Client: My target is UPF0122 protein AB8B22_01685.

Target sequence: MNKLEKLEDFLRHSILFLYYGELFSKKQREYLELYFEENSSFSEIAKKYKITRQAVYDNIKRGIKQLDEYEEKLKIFEKEKELKNKLLFLKSNFTLENLEKIIKEFDYDENLE

Starting minibinder: GERELREALEYLARIVKDENGKAALKDIMILLKGGKPKKAARALREFIEYMLEIGEFNNNPALVRYLRRVVKDVMAEPSQ

Computed backbone of the complex, before any changes:
């Protein structure tokens, strides 16, 4: 994996964990936090929780896959990026018409009603 | 500390030319604003290595040393 891909994967999953971390059990959340924030090796985590290195790997791999699945279903990060881009466009091209067009994209959102 | 990290990221956002680098800096700022300064610092460390790989920072070793110090300071928070 090249340096750009490594950076992008770390950023993606760290941001998804920011959005979706509260959806994990406390124990699973602790595994992911040690992995992402403290750069703990699987061996170090395994010693801390008195389980096998393989069990740690399996837990973290499942957690990362679950983050991707949450984003695939909920798209919170994708939708926030899209909204930011629309706001930046509006900042550079402000008219009342452009504002109203952006607002109308949300008029059929049943979650708001 | 965290203030110096934020200021460094804002400066980098103004001078970095590579589009992938610009996108990464926006994501690092999301982590910082989300209350995760150590994750943001770790990502900045990887960002520095990427910028060196593509050559954008090769003529500015003082910037690289400064950024590495900012990363080190954040990673060494008082609980360490």
């Amino acid at each position: 994996m090249n340096k750009l891909e490594k950076l992008e994967d770390f950023l993606r999953h760290s941001i998804l964990f920011l959005y979706y971390g509260e959806l994990f059990s406390k124990k699973q959340r602790e595994y992911l936090e040690l992995y992402f924030e403290e750069n703990s090796s699987f061996s170090e985590i395994a010693k801390k929780y008195k389980i096998t290195r393989q069990a740690v790997y399996d837990n973290i791999k499942r957690g990362i896959k679950q983050l991707d699945e949450y984003e695939e279903k909920l798209k919170i990060f994708e939708k926030e990026k899209e909204l930011k881009n629309k706001l930046l466009f509006l900042k550079s091209n402000f008219t009342l018409e452009n504002l109203e067009k952006i607002i109308k994209e949300f008029d059929y959102d049943e979650n708001l009603e | 500390g965290e203030r110096e990290l934020r200021e460094a990221l804002e400066y980098l956002a103004r001078i970095v030319k590579d589009e992938n680098g610009k996108a990464a800096l926006k994501d690092i700022m999301i982590l910082l604003k989300g209350g995760k300064p150590k994750k943001a610092a770790r990502a900045l460390r990887e960002f520095i290595e990427y910028m060196l790989e593509i050559g954008e920072f090769n003529n500015n070793p003082a910037l690289v040393r400064y950024l590495r110090r900012v990363v080190k300071d954040v990673m060494a928070e008082p609980s360490q």

Consultant: Every structure and outcome here is a computed prediction, with no binding measurements behind it.

Client: I'm thinking about D27→T + E49→I for the binder. Worth it?

Consultant: Probably not; binding is predicted to fall sharply. Binder D27 rests against the target's L11 and I15, while E49 only grazes target K3. The candidate has no reliably modelled position on the target, and neither substitution can be blamed alone.

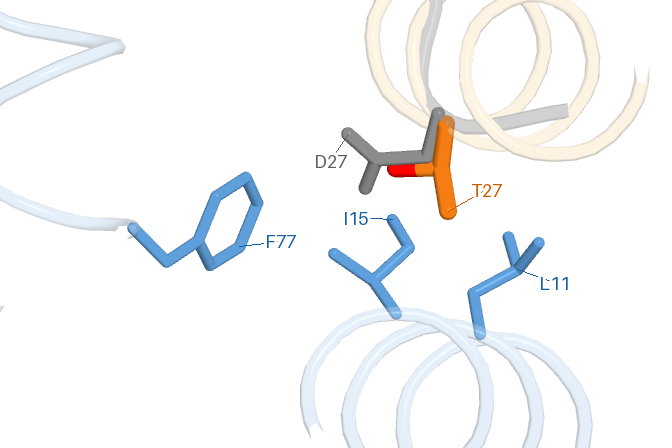
D27→T overlaid on the parent's pose near target L11, I15 and F77, with the old side chain gray, the new one orange and target residues blue. The close-ups each come from a single predicted structure, whose polar contacts are dashed; the text goes by what most predictions agree on, which may be fewer bonds.

Client: How should I28→H rank against the parent sequence, meaning the best design so far?

Consultant: Below it in predicted binding. I28 meets target L11 from the binder's second helix. Histidine's placement is uncertain, but a polar ring is plausibly a poorer partner for leucine.

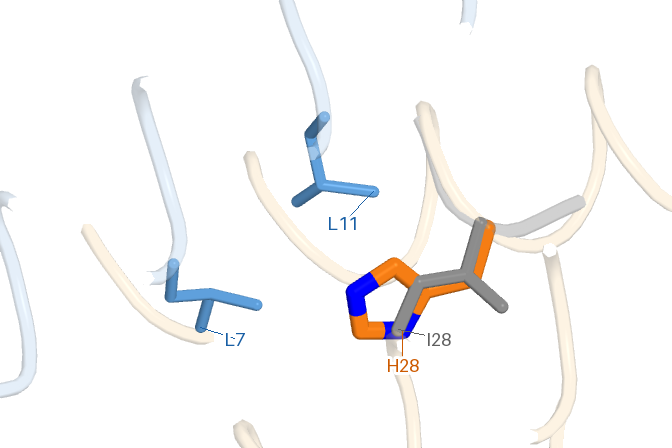
I28→H overlaid on the parent's pose, with target L7 and L11.

Client: Up, down or flat: how does D27→A + A76→E affect binding?

Consultant: Far down, in the prediction, with no dependable bound arrangement. Binder A76 has no lasting target contact, so suspicion falls on removing D27 from beside target L11 and I15, although that substitution isn't isolated.

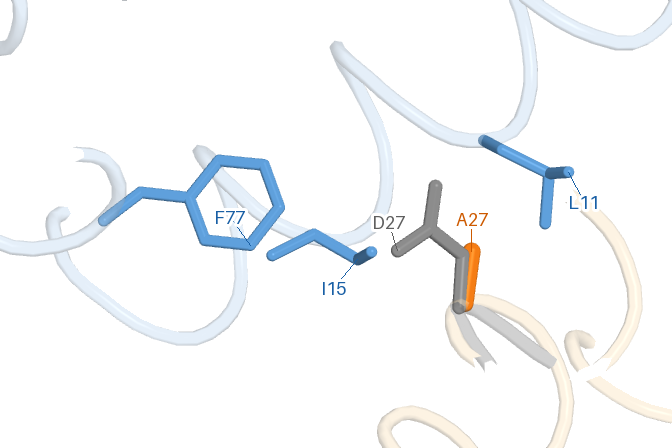
D27→A overlaid on the parent's pose, with target L11, I15 and F77.

Client: Is E46→D worth synthesizing for tighter binding?

Consultant: No, it is expected to bind far worse. E46, in the binder's third helix, lies against target L7. Aspartate keeps the charge but is one carbon shorter, so it may offer leucine less nonpolar surface. Its own contacts can't be placed with confidence.

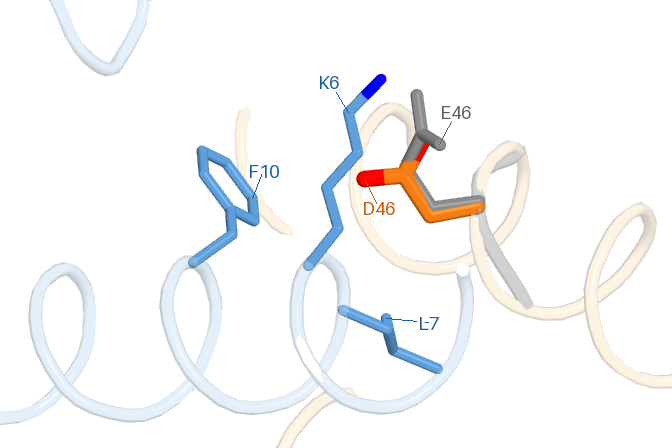
E46→D overlaid on the parent's pose, with target K6, L7 and F10.

Client: Would G34→I + K36→M be worth it?

Consultant: Probably not; a large loss of binding is predicted. Binder G34 brushes target L18 from the end of the second helix, and loop residue K36 leans on that same leucine. Extra bulk might disturb this turn, or the lost charge might matter, but without a trustworthy complex the cause stays open.

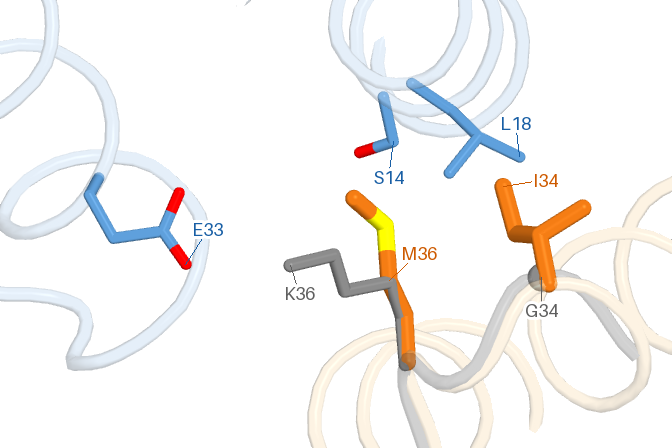
G34→I + K36→M overlaid on the parent's pose, with target S14, L18 and E33.

Client: Where does A43→G rank against the parent sequence?

Consultant: Above it in predicted binding. A43, in the third helix, touches target F10 and L11; glycine only skims those and L7. Meanwhile, binder E49 gains a salt bridge to target K3, and binder Y50 reaches L7. Removing the methyl group may let the helix settle closer. This candidate becomes the parent sequence.

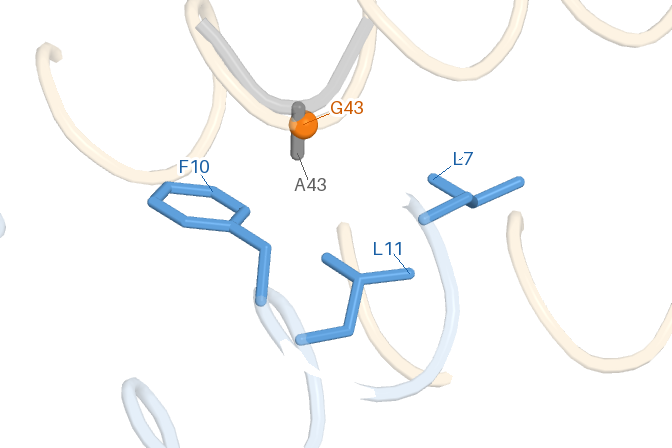
A43→G with target L7, F10 and L11.

Client: Is binding up, down or flat with A24→W + D27→M?

Consultant: Steeply down, as modelled. Binder A24 sits against target L7, where tryptophan may not fit, and D27 is again replaced beside target L11 and I15. No convincing pose emerges, and either substitution could be responsible.

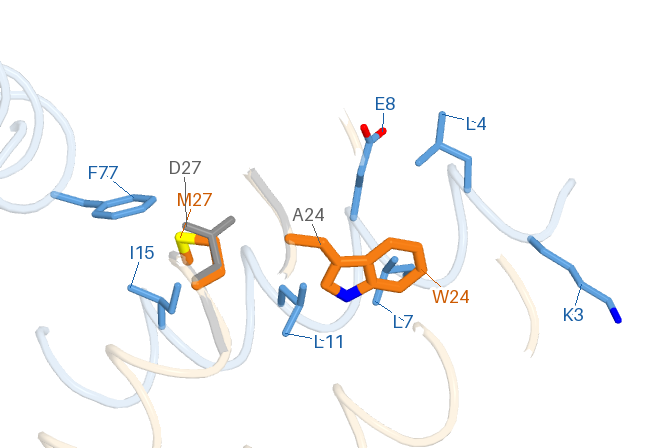
A24→W + D27→M overlaid on the parent's pose, with target residues including L4, L7, L11 and I15.

Client: If I want tighter binding, should I make E46→L?

Consultant: Yes, a gain is predicted. Leucine keeps glutamate's contact with target L7 and adds target F10. Together with the aspartate result, this suggests the site prefers nonpolar surface with enough reach. E46→L joins A43→G in the parent sequence.

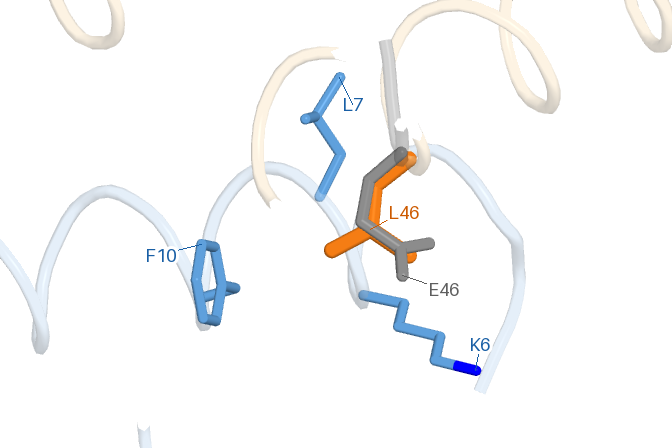
E46→L with target K6, L7 and F10.

Client: I'm considering I30→S. Worth it?

Consultant: Probably not; predicted binding drops a long way. I30, in the second helix, nestles against target I15 and F77, whereas serine holds no steady contact. It is presumably too short and polar to cover that hydrophobic patch.

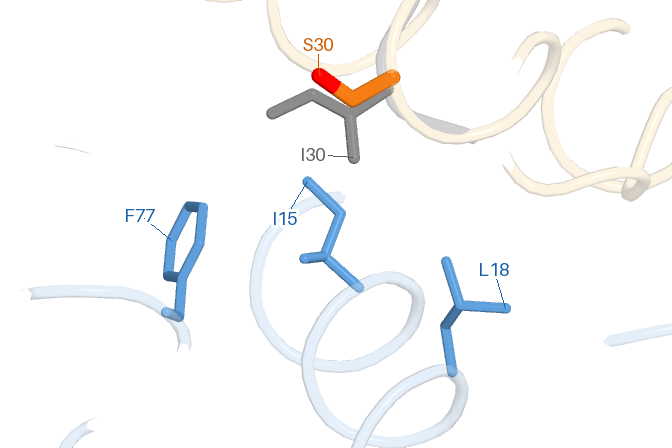
I30→S with target I15, L18 and F77.

Client: How does F47→T + E49→D compare with the parent sequence?

Consultant: About level in predicted binding. Threonine still meets target L7, as phenylalanine does. The shorter aspartate only grazes target K3, and binder L31 loses target L18. These losses appear tolerable, but the parent sequence stays.

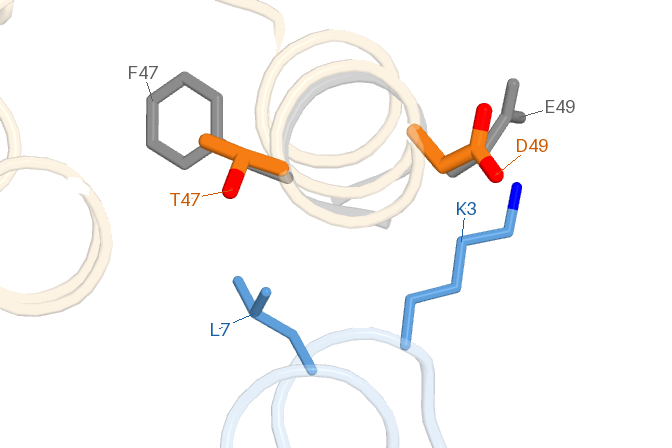
F47→T + E49→D with target K3 and L7.

Client: Up, down or flat for I30→Y + K39→T?

Consultant: Up, by prediction. Tyrosine keeps target I15, trades F77 for L18 and Y19, and hydrogen-bonds to Y19, using both its ring and its hydroxyl-bearing reach. Where lysine rests on target F36, threonine hydrogen-bonds to that residue's backbone and touches target F10. Binder R42 loses its own bond to that backbone, while binder K36 gains contact with target E37. Either substitution could supply the gain, and both enter the parent sequence.

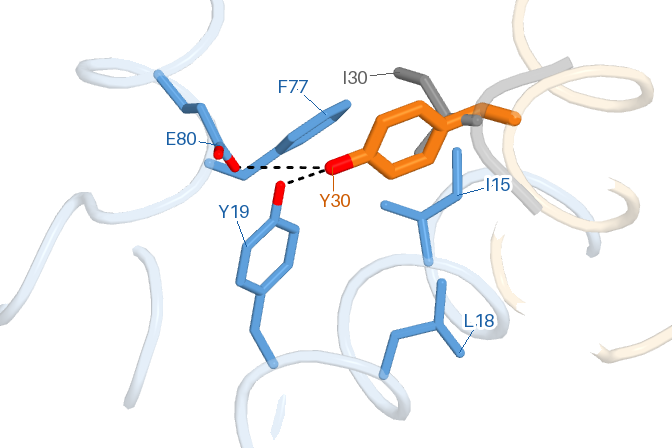
I30→Y with target I15, L18, Y19, F77 and E80.

Client: Is A24→L + Y50→R worth synthesizing?

Consultant: No, weaker binding is expected. Leucine extends position 24's contact from target L7 to E8 and L11. Arginine keeps L7 and forms a salt bridge with E8, but gives up target L4. Binder N20, F47 and E49 also lose target L4, L7 and K3, respectively, which may outweigh the new contacts.

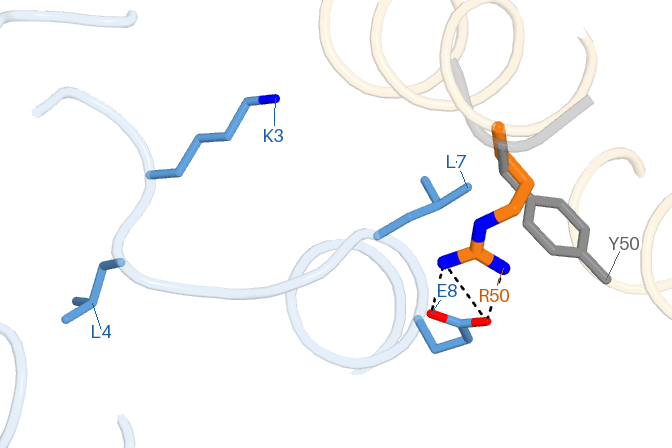
Y50→R with target K3, L4, L7 and E8.

Client: What about N20→D? Worth it?

Consultant: Not for binding; no real change is expected. Both side chains touch target L4 from the second helix. Aspartate puts a negative charge near target E8, apparently at little cost, and binder T39 gains contact with target F36. The parent sequence keeps N20.

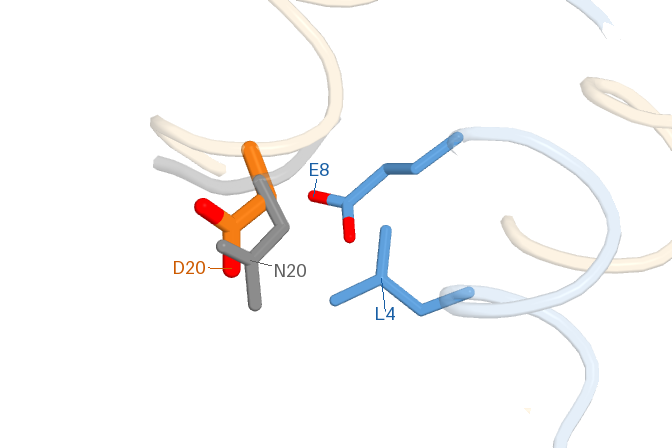
N20→D with target L4 and E8.

Client: How would you rank A76→E + S79→N?

Consultant: Level with the parent sequence in computed binding, so neither is kept. Binder position 76 has no stable target contact either way. Binder S79 hydrogen-bonds to target E38, which asparagine scarcely reaches, suggesting that this bond from the tail contributes little.

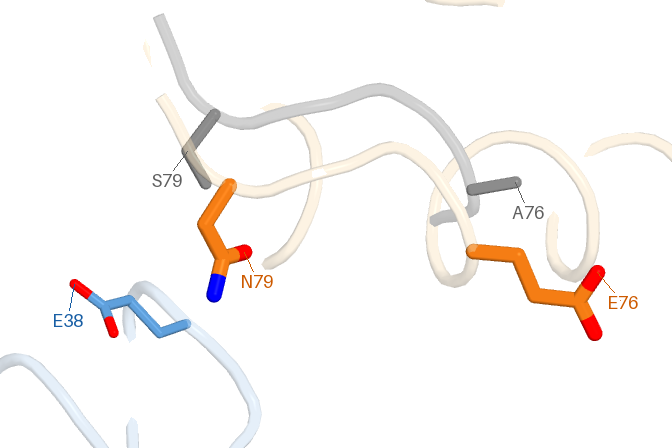
A76→E + S79→N with target E38.

Client: Does E53→K send binding up, down or leave it flat?

Consultant: Flat, in the prediction. Either side chain lies against target K3, and binder T39 picks up contact with target F36. Charge seems unimportant at this end of the third helix, and the parent sequence stands.

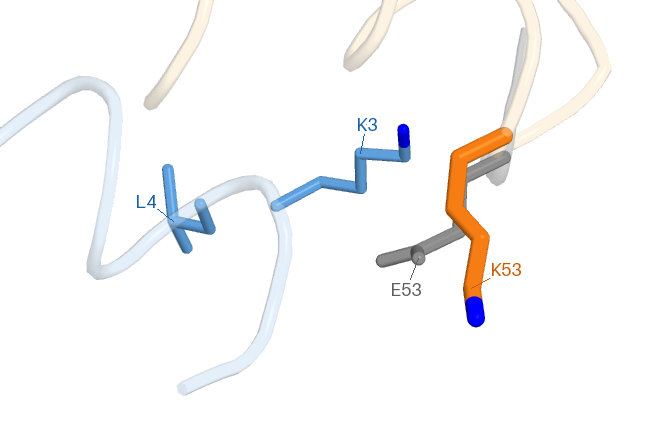
E53→K with target K3 and L4.

Client: Would you synthesize G43→V for tighter binding?

Consultant: No, it is predicted to bind much worse. Valine makes fuller contact than glycine with target F10 and L11, and binder L31 gains L11. But binder A24, L31 and T39 lose target L7, L18 and F10, respectively. The branched side chain may wedge the helices apart, consistent with glycine also outranking alanine.

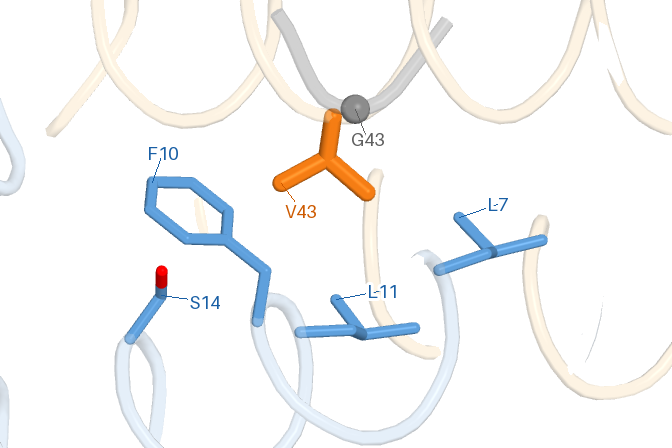
G43→V with target L7, F10, L11 and S14.

Client: I'm thinking about T39→H. Worth it?

Consultant: Not for binding, which is predicted to stay about the same. Threonine's contact with target F10 and backbone bond to F36 give way to hydrogen bonds with target S14 and E33 and contacts with F17, F36 and E37. Binder K36 switches its salt bridge from E37 to E33, binder K38 meets E37, and binder R42 loses its bond to target N39. The exchanges seem to cancel, so T39 stays.

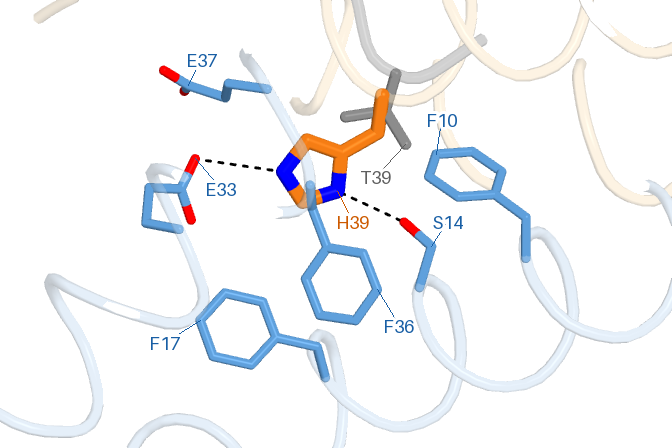
T39→H with target F10, S14, F17, E33, F36 and E37.

Client: Which candidate ranks highest overall?

Consultant: The one carrying I30→Y + K39→T + A43→G + E46→L. Its predicted binding is far better than the starting design's, and its interface is modelled with confidence.

Its sequence: GERELREALEYLARIVKDENGKAALKDIMYLLKGGKPKTAARGLRLFIEYMLEIGEFNNNPALVRYLRRVVKDVMAEPSQ

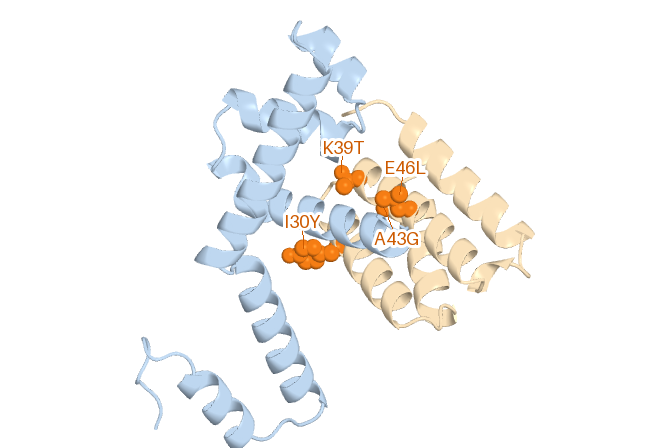
The whole final complex, with the target pale blue, the binder pale orange and side chains that differ from the start as orange spheres.

Client: So what does this target want from a binder?

Consultant: The predictions favor two helices fitted closely over the target's hydrophobic strip of L4, L7, F10, L11, I15 and L18. On the binder, that means leucine at 46, isoleucine over histidine at 28, a large, mostly nonpolar side chain at 30, and glycine at 43, where space seems tight. Tyrosine at 30 and threonine at 39 are favored as a pair, with hydrogen bonds to target Y19 and the F36 backbone. Binder K36 and R42 add polar links to target E37, Y35 and N39.

The predictions argue against bulk at binder position 43, serine at 30 and an acid at 46. Keeping A24, D27, G34, K36 and Y50 looks prudent, although that evidence comes only from paired substitutions. Positions 20, 47, 53, 76 and 79 tolerate the replacements considered. Judge any added contact by what it displaces, because a larger side chain can touch more of the target and still lower predicted binding.